How does a small protein grip a surface where oily side chains sit among charges and exposed backbone? Burying the oily parts is generally favorable, but each polar group taken out of water needs a new partner. That is the problem at this site on phosphoribosylglycinamide formyltransferase from the Patescibacteria group.

Target sequence: MNTKTPKNIAVFVSGTGSNFEAMLDKHIPVKLVVADRPCKALDRAKEVGIPTELIERKNFGVTFDRGLYTQKILEVLRTNDIHLVAMAGFMTILGESLFTEYDGFILNTHPSLLPLFKGDRAVRDALGAGAKETGCTIHIATARLDDGPILAQRSVPILPNDTTETLHERIKIEERALYPEVLKNILSGNLVLPHRVV

The binder is a nanobody, which starts as: QVQLQESGGGLVQAGGSLRLSCAASGSTSGINFMGWYRQAPGKEREQVAGIRKGGTIDYADSVKGRFTISRDNDTVYLQMNSLKPEDTAVYYCAAMSLDSSIPGYVKWYWGQGTQVTVSS

This is the structural model for those sequences.
């Protein structure tokens, strides 16, 4: 039975793209950058000659057709022969069809020591709980937010004078080191992702 | 390298209590998280409660106020009070340990599971 190591990476962004920038600094071979809105990370990809796709989200709230939007994403991924998706600050929640087709091959980062403090207030929640440490987690993304297999973590101390902002910056430093390292190990075969084989 | 053994499951009437235990053995020094998960027939496995080595605890909303997780060295407990028929499931102990081979990487270990059945 043949096992394929993924090669063609797409990075999904919605904003500044600090993790995308870290991937560039570490020479991760990014094939495609996908954005749901105009953003600095998309502009940066254009500057360095990486193909880009802007799949602009036009509806917000209850009228958003997540299924249709997700199909547009899938068409782009297929057209570009993408094997691995790295979520890097992508803010649109995507439909189950993406997570079915790319099961085990979508990565995300989360600013907590998962499985603790899931959700979009993870840094504030860790600080408010009086935890002595927090960190970042690289995990396989599934349709259930922050709930896929954990691949790697790095911890940081929570200091007595921390605010949500100072703590988040400390987490981001470790995140920018960890995320490219995980990608590098996947591409080299040192870290084998689950492979869905019939 | 890490083995997990659950105990304490069984049959109980609604409103009753059970206490689950999970003992970790083997190479346990790297364990930084232990938790309880459950899987009802036809459903996905879900997190019930977790505790980190430093004592930070989290619970699923469905069990808050009824279940209490605690840890004594390499043994984790789940005190389950005010049990409901919806709590019927196989309960699995899980541990997450640092992988010494690749810095930053983690490895998960799972117990065999213990059946909890809550009759109405």
């Amino acid at each position: 039975m043949n096992t394929k190591t993924p090669k063609n990476i797409a990075v999904f962004v919605s904003g500044t793209g600090s993790n995308f920038e870290a991937m560039l600094d570490k020479h991760i071979p990014v094939k495609l950058v996908v954005a749901d809105r105009p953003c600095k990370a998309l502009d940066r990809a254009k500057e360095v000659g990486i193909p880009t796709e802007l799949i602009e989200r036009k509806n917000f709230g209850v009228t958003f057709d997540r299924g249709l939007y997700t199909q547009k994403i899938l068409e782009v991924l297929r057209t570009n022969d993408i094997h691995l998706v790295a979520m890097a600050g992508f803010m649109t929640i995507l439909g189950e069809s993406l997570f079915t087709e790319y099961d085990g091959f979508i990565l995300n980062t989360h600013p907590s020591l998962l499985p603790l403090f899931k959700g979009d207030r993870a840094v504030r929640d860790a600080l408010g709980a009086g935890a002595k440490e927090t960190g970042c987690t690289i995990h396989i993304a599934t349709a259930r937010l922050d709930d896929g297999p954990i691949l790697a973590q790095r911890s940081v101390p929570i200091l007595p004078n921390d605010t949500t902002e100072t703590l988040h910056e400390r987490i981001k430093i470790e995140e920018r080191a960890l995320y490219p390292e995980v990608l590098k190990n996947i591409l080299s075969g040192n870290l084998v992702l689950p492979h869905r084989v019939v | 390298q890490v083995q997990l053994q659950e105990s304490g499951g069984g049959l109980v009437q609604a409103g009753g209590s059970l206490r689950l235990s999970c003992a970790a053995s083997g190479s346990t020094s790297g364990i930084n998280f232990m938790g309880w998960y459950r899987q009802a027939p036809g459903k996905e496995r879900e997190q019930v409660a977790g505790i980190r080595k430093g004592g930070t605890i989290d619970y699923a909303d469905s069990v808050k106020g009824r279940f209490t997780i605690s840890r004594d060295n390499d043994t984790v407990y789940l005190q389950m009070n005010s049990l409901k028929p919806e709590d019927t499931a196989v309960y699995y102990c899980a541990a997450m340990s640092l992988d010494s081979s690749i810095p930053g990487y983690v490895k998960w270990y799972w117990g065999q599971g213990t059946q909890v059945t809550v009759s109405s």

Every structure and binding outcome here is computed, and none is measured. Numbering runs sequentially along each chain, not by an antibody scheme. Each candidate mutates the running best, and only predicted improvements carry forward.

## Candidate 1: M96F/Y105L

In the binder's CDR3 loop, Met96 touches target Ile150 and Gln153. Binder Tyr105 meets target Val182 and Leu191 and hydrogen-bonds to Asn185. How does M96F/Y105L rate?

Prediction: Neutral, most likely. Of those partners, Phe96 keeps Ile150 and Leu105 keeps Asn185. New contacts from binder Val106 and Trp108 may offset the losses.

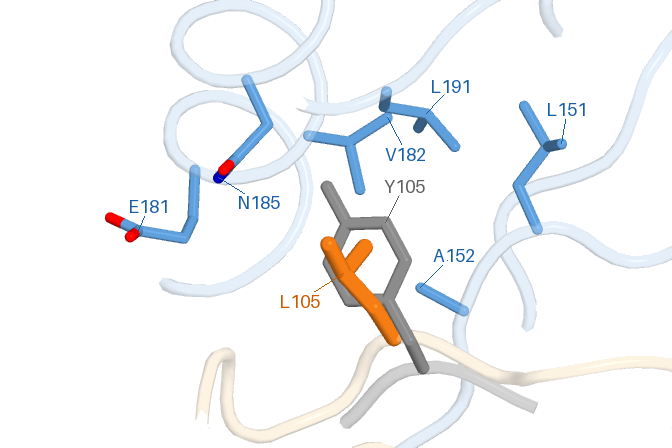
Y105L near target Val182, Asn185 and Leu191, with the old side chain gray, the new one orange and target residues blue. The close-ups each come from a single predicted structure, whose polar contacts are dashed; the text goes by what most predictions agree on, which may be fewer bonds.

## Candidate 2: I57T

Ile57, in the binder's CDR2, only grazes target Leu116. Would I57T be a step backward?

Prediction: No, more like standing still. Thr57 is just as peripheral, although binder Asp58 now rests against Leu116.

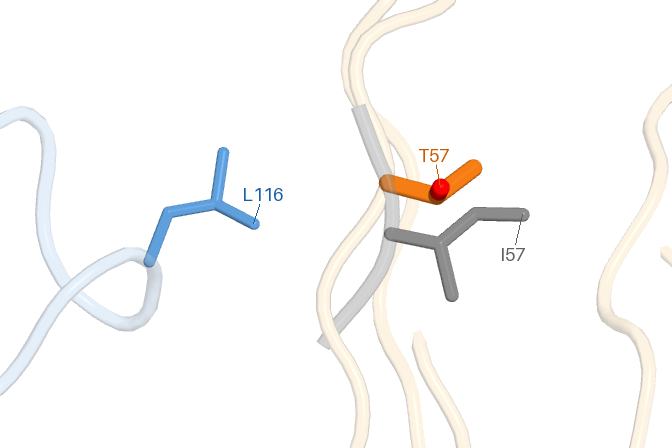
I57T beside target Leu116.

## Candidate 3: Y105E

Binder Tyr105 lies against target Val182, Asn185 and Leu191. Is Y105E bad news for binding?

Prediction: Yes, binding suffers. No reliable pose emerges, but a charge plausibly suits this largely oily patch poorly.

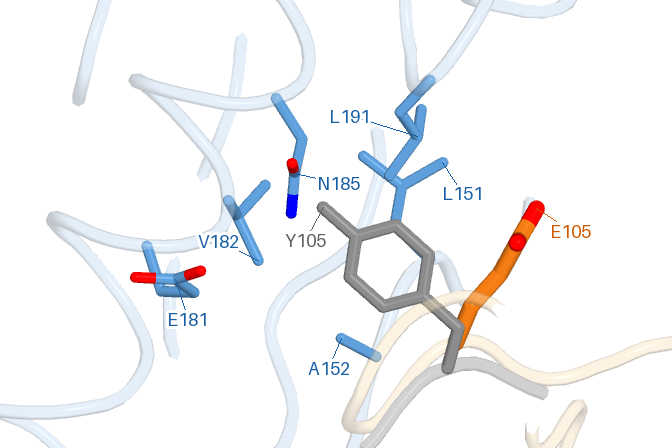
Y105E with target Val182, Asn185 and Leu191.

## Candidate 4: G104R

Gly104 in CDR3 forms a backbone-to-backbone hydrogen bond with target Gln153. Does G104R loosen the binder's hold?

Prediction: Yes, the hold is reduced. The binder's placement is too uncertain for contacts to explain why.

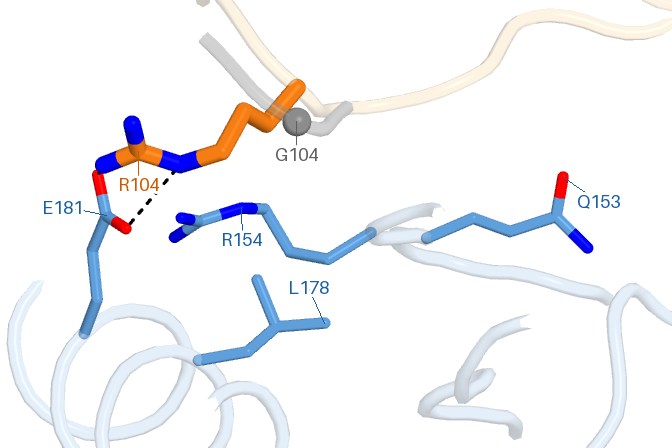
G104R with target Gln153, Arg154, Leu178 and Glu181.

## Candidate 5: I57L

Binder Ile57 sits at the fringe of target Leu116. What is the outcome of I57L?

Prediction: Essentially unchanged binding. Leu57 finds no lasting partner, and binder Tyr105 loses target Val182 and Asn185 at no evident cost.

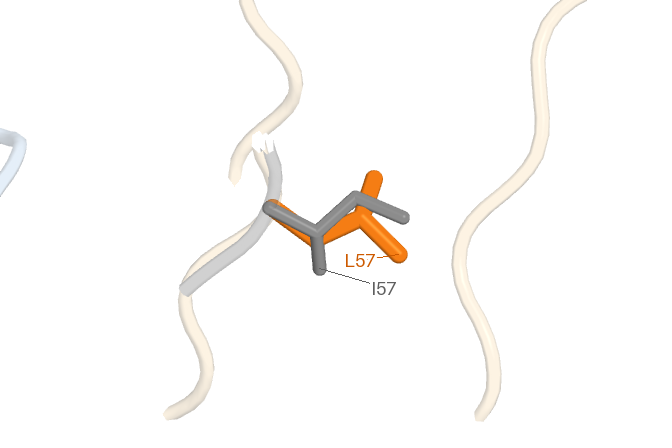
I57L, with no target residue close enough to draw.

## Candidate 6: D58N

Asp58 in CDR2 skims target loop residues Pro115, Leu116 and Phe117. How does D58N rate?

Prediction: Beneficial, most likely, and it carries forward. Asn58 settles against Leu116, while binder Ile102 and Val106 gain target Leu191 and Leu151, respectively. A neutral amide probably costs less than a carboxylate to pull out of water beside this oily loop.

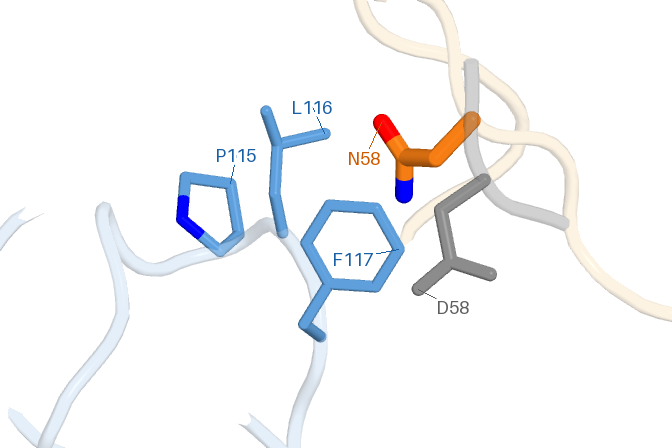
D58N beside target Pro115, Leu116 and Phe117.

## Candidate 7: Y105F

In the running best, Tyr105 touches target Leu151 and Leu191. Would Y105F be a step backward?

Prediction: No, a step forward, and it is kept. Phe105 nestles among target Ala152, Val182, Asn185 and Leu191, though binder Ile102 loses Leu191. Without its hydroxyl, the ring may fit this mostly nonpolar patch better.

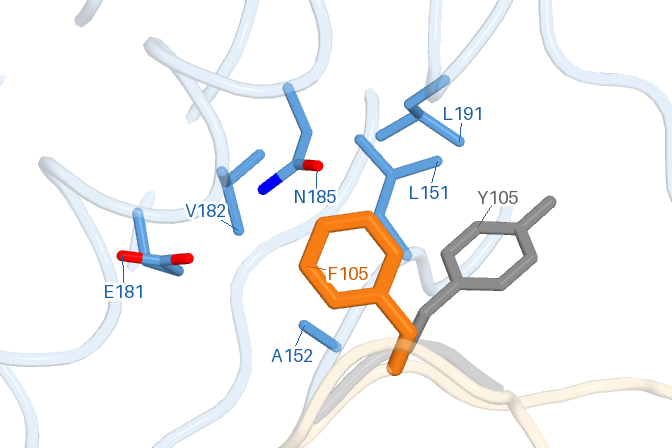
Y105F among target Ala152, Val182, Asn185 and Leu191.

## Candidate 8: I57T

Binder Ile57, now next to Asn58, still brushes target Leu116. Is I57T bad news in this setting?

Prediction: No, good news: binding rises, and the mutation stays. Thr57 has no stable contact itself, but binder Asn58 gains a hydrogen bond to the backbone of target Pro115, and binder Phe33 reaches Leu116. The same mutation is neutral in the starting design, so the benefit looks indirect and dependent on context.

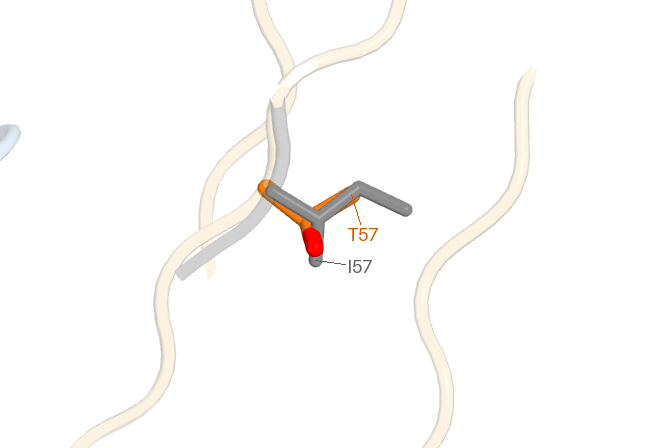
I57T, with no target residue within drawing range.

## Candidate 9: R52Y/M96L

Arg52 in CDR2 lies along target Leu113 and Leu116, forms a salt bridge with Glu133 and hydrogen-bonds to Gln153. Binder Met96 touches target Ile150 and Gln153. Does R52Y/M96L weaken the hold?

Prediction: Yes, the hold weakens. Tyr52 keeps both leucines and Gln153 and bonds to the backbone of target Leu114, but the salt bridge is gone. Leu96 hardly reaches the target. Either loss could be responsible.

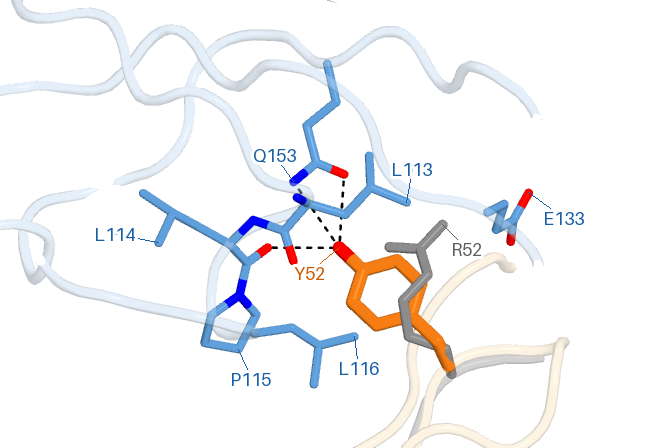
R52Y with target Leu113, Leu116, Glu133 and Gln153.

## Candidate 10: N58E

Binder Asn58 hydrogen-bonds to the backbone of target Pro115. How does N58E turn out?

Prediction: Greatly impaired binding. Glu58 touches target Leu116 and bonds to the backbone of Phe117, but cannot donate a hydrogen bond to Pro115. As with the original aspartate, negative charge seems unwelcome.

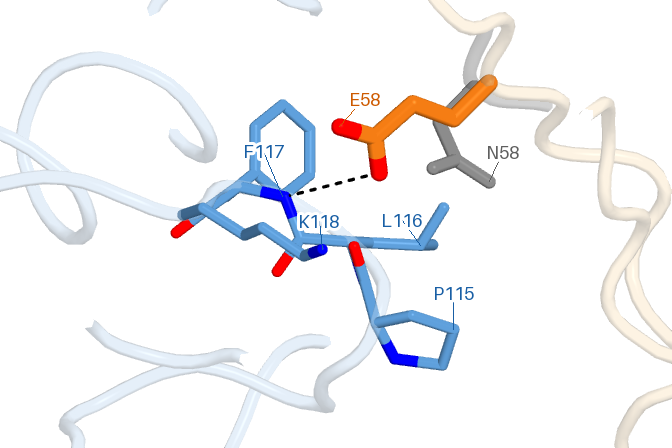
N58E beside target Pro115, Leu116, Phe117 and Lys118.

## Candidate 11: F105R

Binder Phe105 contacts target Ala152, Glu181, Val182, Asn185 and Leu191. How does F105R rate?

Prediction: Very harmful, most likely. Arg105 retains only Leu191, and binder Asn58 loses its backbone bond. A flexible, charged chain is probably a poor substitute for the buried ring.

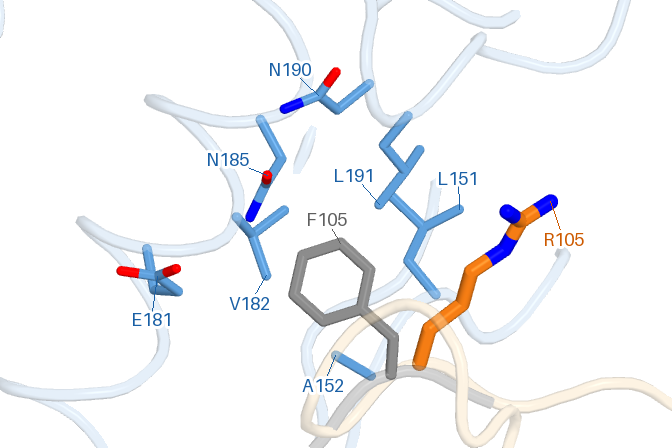
F105R among target Ala152, Glu181, Val182 and Leu191.

## Candidate 12: T56I

Thr56 in CDR2 rests on target Leu116 and Phe117. Would T56I be a step backward?

Prediction: Yes, binding worsens. Ile56 trades Phe117 for target Ala131, and binder Phe33 loses Leu116. The added bulk may shift how the loops meet.

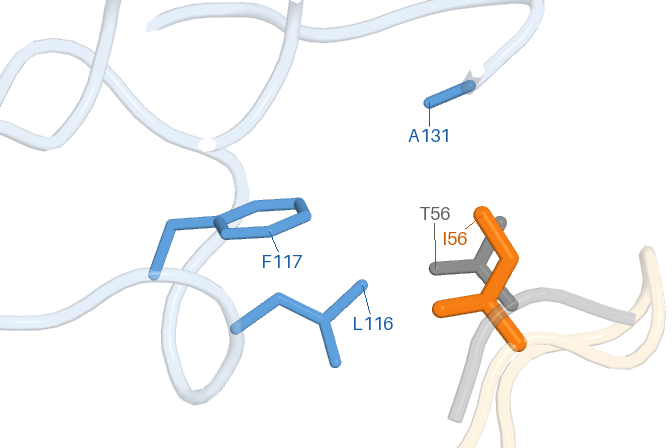
T56I with target Leu116, Phe117 and Ala131.

## Candidate 13: G104L/V106I

Binder Gly104 and Val106 pair with the backbone of a target strand at Gln153 and Leu151, and Val106 also touches target Ile150. Is G104L/V106I bad news?

Prediction: Yes, binding suffers badly. Ile106 keeps its contacts and adds target Ala152, but Leu104 loses the backbone bond. Binder Asn58, Met96 and Trp108 also shed contacts. Crowding along the strand is plausible, though neither mutation can be blamed alone.

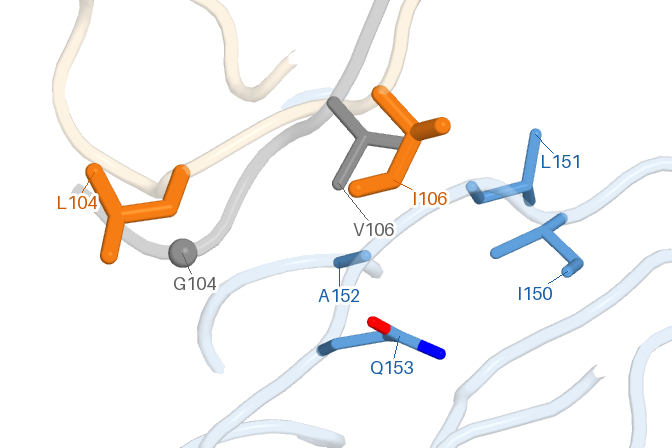
G104L/V106I along target Ile150, Leu151, Ala152 and Gln153.

## Candidate 14: M96R

Binder Met96 leans on target Ile150 and Gln153. Does M96R reduce the hold?

Prediction: Yes, sharply. There is no dependable pose to inspect, but burying a charge beside Ile150 is probably costly.

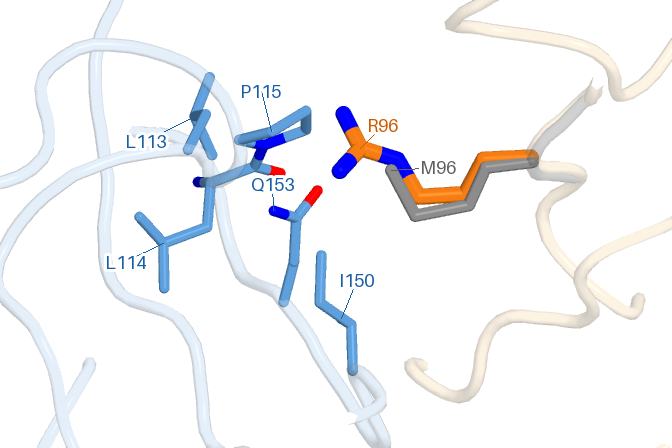
M96R laid onto the earlier design's pose, near target Leu114, Ile150 and Gln153.

## Candidate 15: W108F

Trp108 in CDR3 sits against target Ile150. What is the outcome of W108F?

Prediction: About the same binding, so Trp108 stays. Phe108 only skims Ile150, suggesting that the larger ring is not essential.

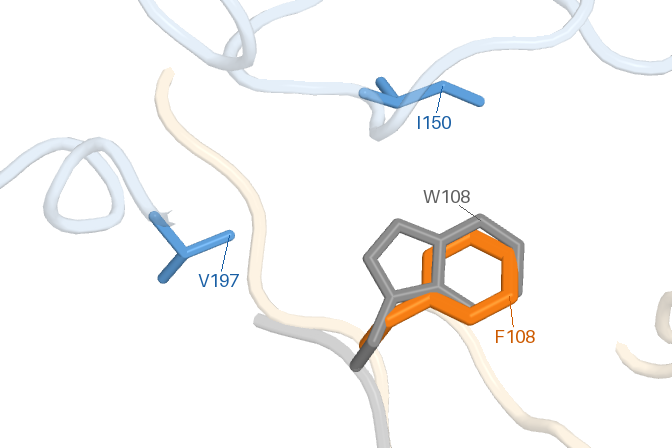
W108F near target Ile150 and Val197.

## Candidate 16: N32L/G104N

Asn32 in CDR1 has no consistent partner, while binder Gly104 bonds to the backbone of target Gln153. How does N32L/G104N rate?

Prediction: Beneficial, most likely, and both carry forward. Asn104 preserves the backbone bond, touches target Arg154 and Leu178, and hydrogen-bonds to Glu181. Leu32 merely grazes Gln153, while binder Gln47 and Met96 lose target Pro115 and Gln153, respectively. The contacts point toward Asn104, but neither mutation is tested alone.

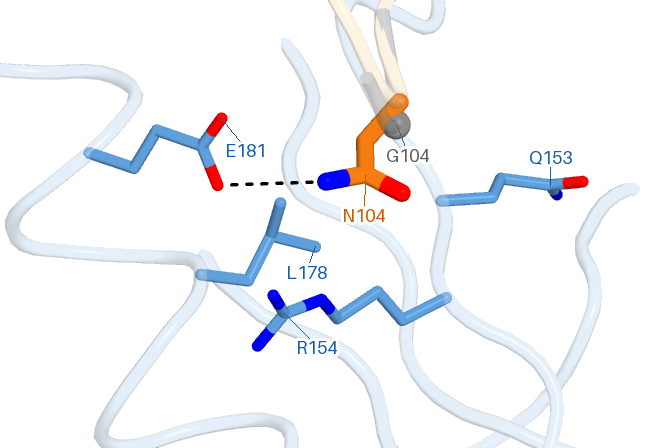
G104N with target Gln153, Arg154, Leu178 and Glu181.

## Candidate 17: F33I

Phe33 in CDR1 lies against target Pro115. Would F33I be a step backward?

Prediction: Yes, binding worsens greatly. Ile33 scarcely reaches target Leu114 and Pro115, and CDR2 loses its links to target Glu133, Phe117 and the Pro115 backbone. New contacts from binder Gln47 and Trp110 do not compensate. Aromatic rings pair well with proline, and this one may also steady the neighboring loop.

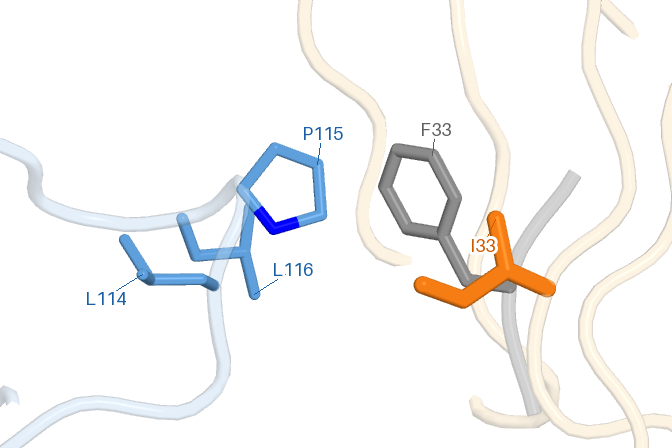
F33I beside target Leu114, Pro115 and Leu116.

## What this target wants

The overall best is candidate 16, which carries N32L/I57T/D58N/G104N/Y105F. Its interface is confidently modelled, and it is predicted to bind far better than the start.

Final sequence: QVQLQESGGGLVQAGGSLRLSCAASGSTSGILFMGWYRQAPGKEREQVAGIRKGGTTNYADSVKGRFTISRDNDTVYLQMNSLKPEDTAVYYCAAMSLDSSIPNFVKWYWGQGTQVTVSS

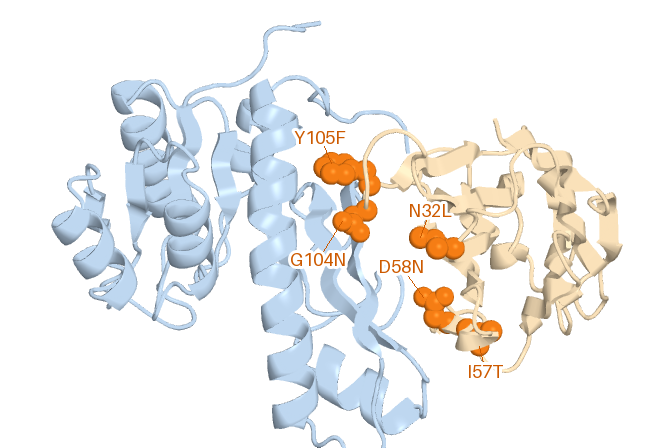
The final complex, with the target pale blue, the binder pale orange and side chains that differ from the start as orange spheres.

Around the target's Pro115 loop, the predictions favor a binder with aromatic Phe33, compact Thr56 and neutral, hydrogen-bonding Asn58, apparently helped indirectly by Thr57. Binder Arg52 supplies a salt bridge to target Glu133, although its value is not isolated.

Along the target's strand and adjoining helix, they favor uncharged Met96 and a nonpolar ring at binder position 105, flanked by backbone hydrogen bonds from positions 104 and 106. Binder Asn104, introduced with Leu32, adds contacts while preserving that pairing, and position 108 tolerates a smaller ring.

The binder changes they warn against are an acid at 58, either charge at 105, arginine at 96 or 104, isoleucine at 33 or 56, and the pairs R52Y/M96L and G104L/V106I.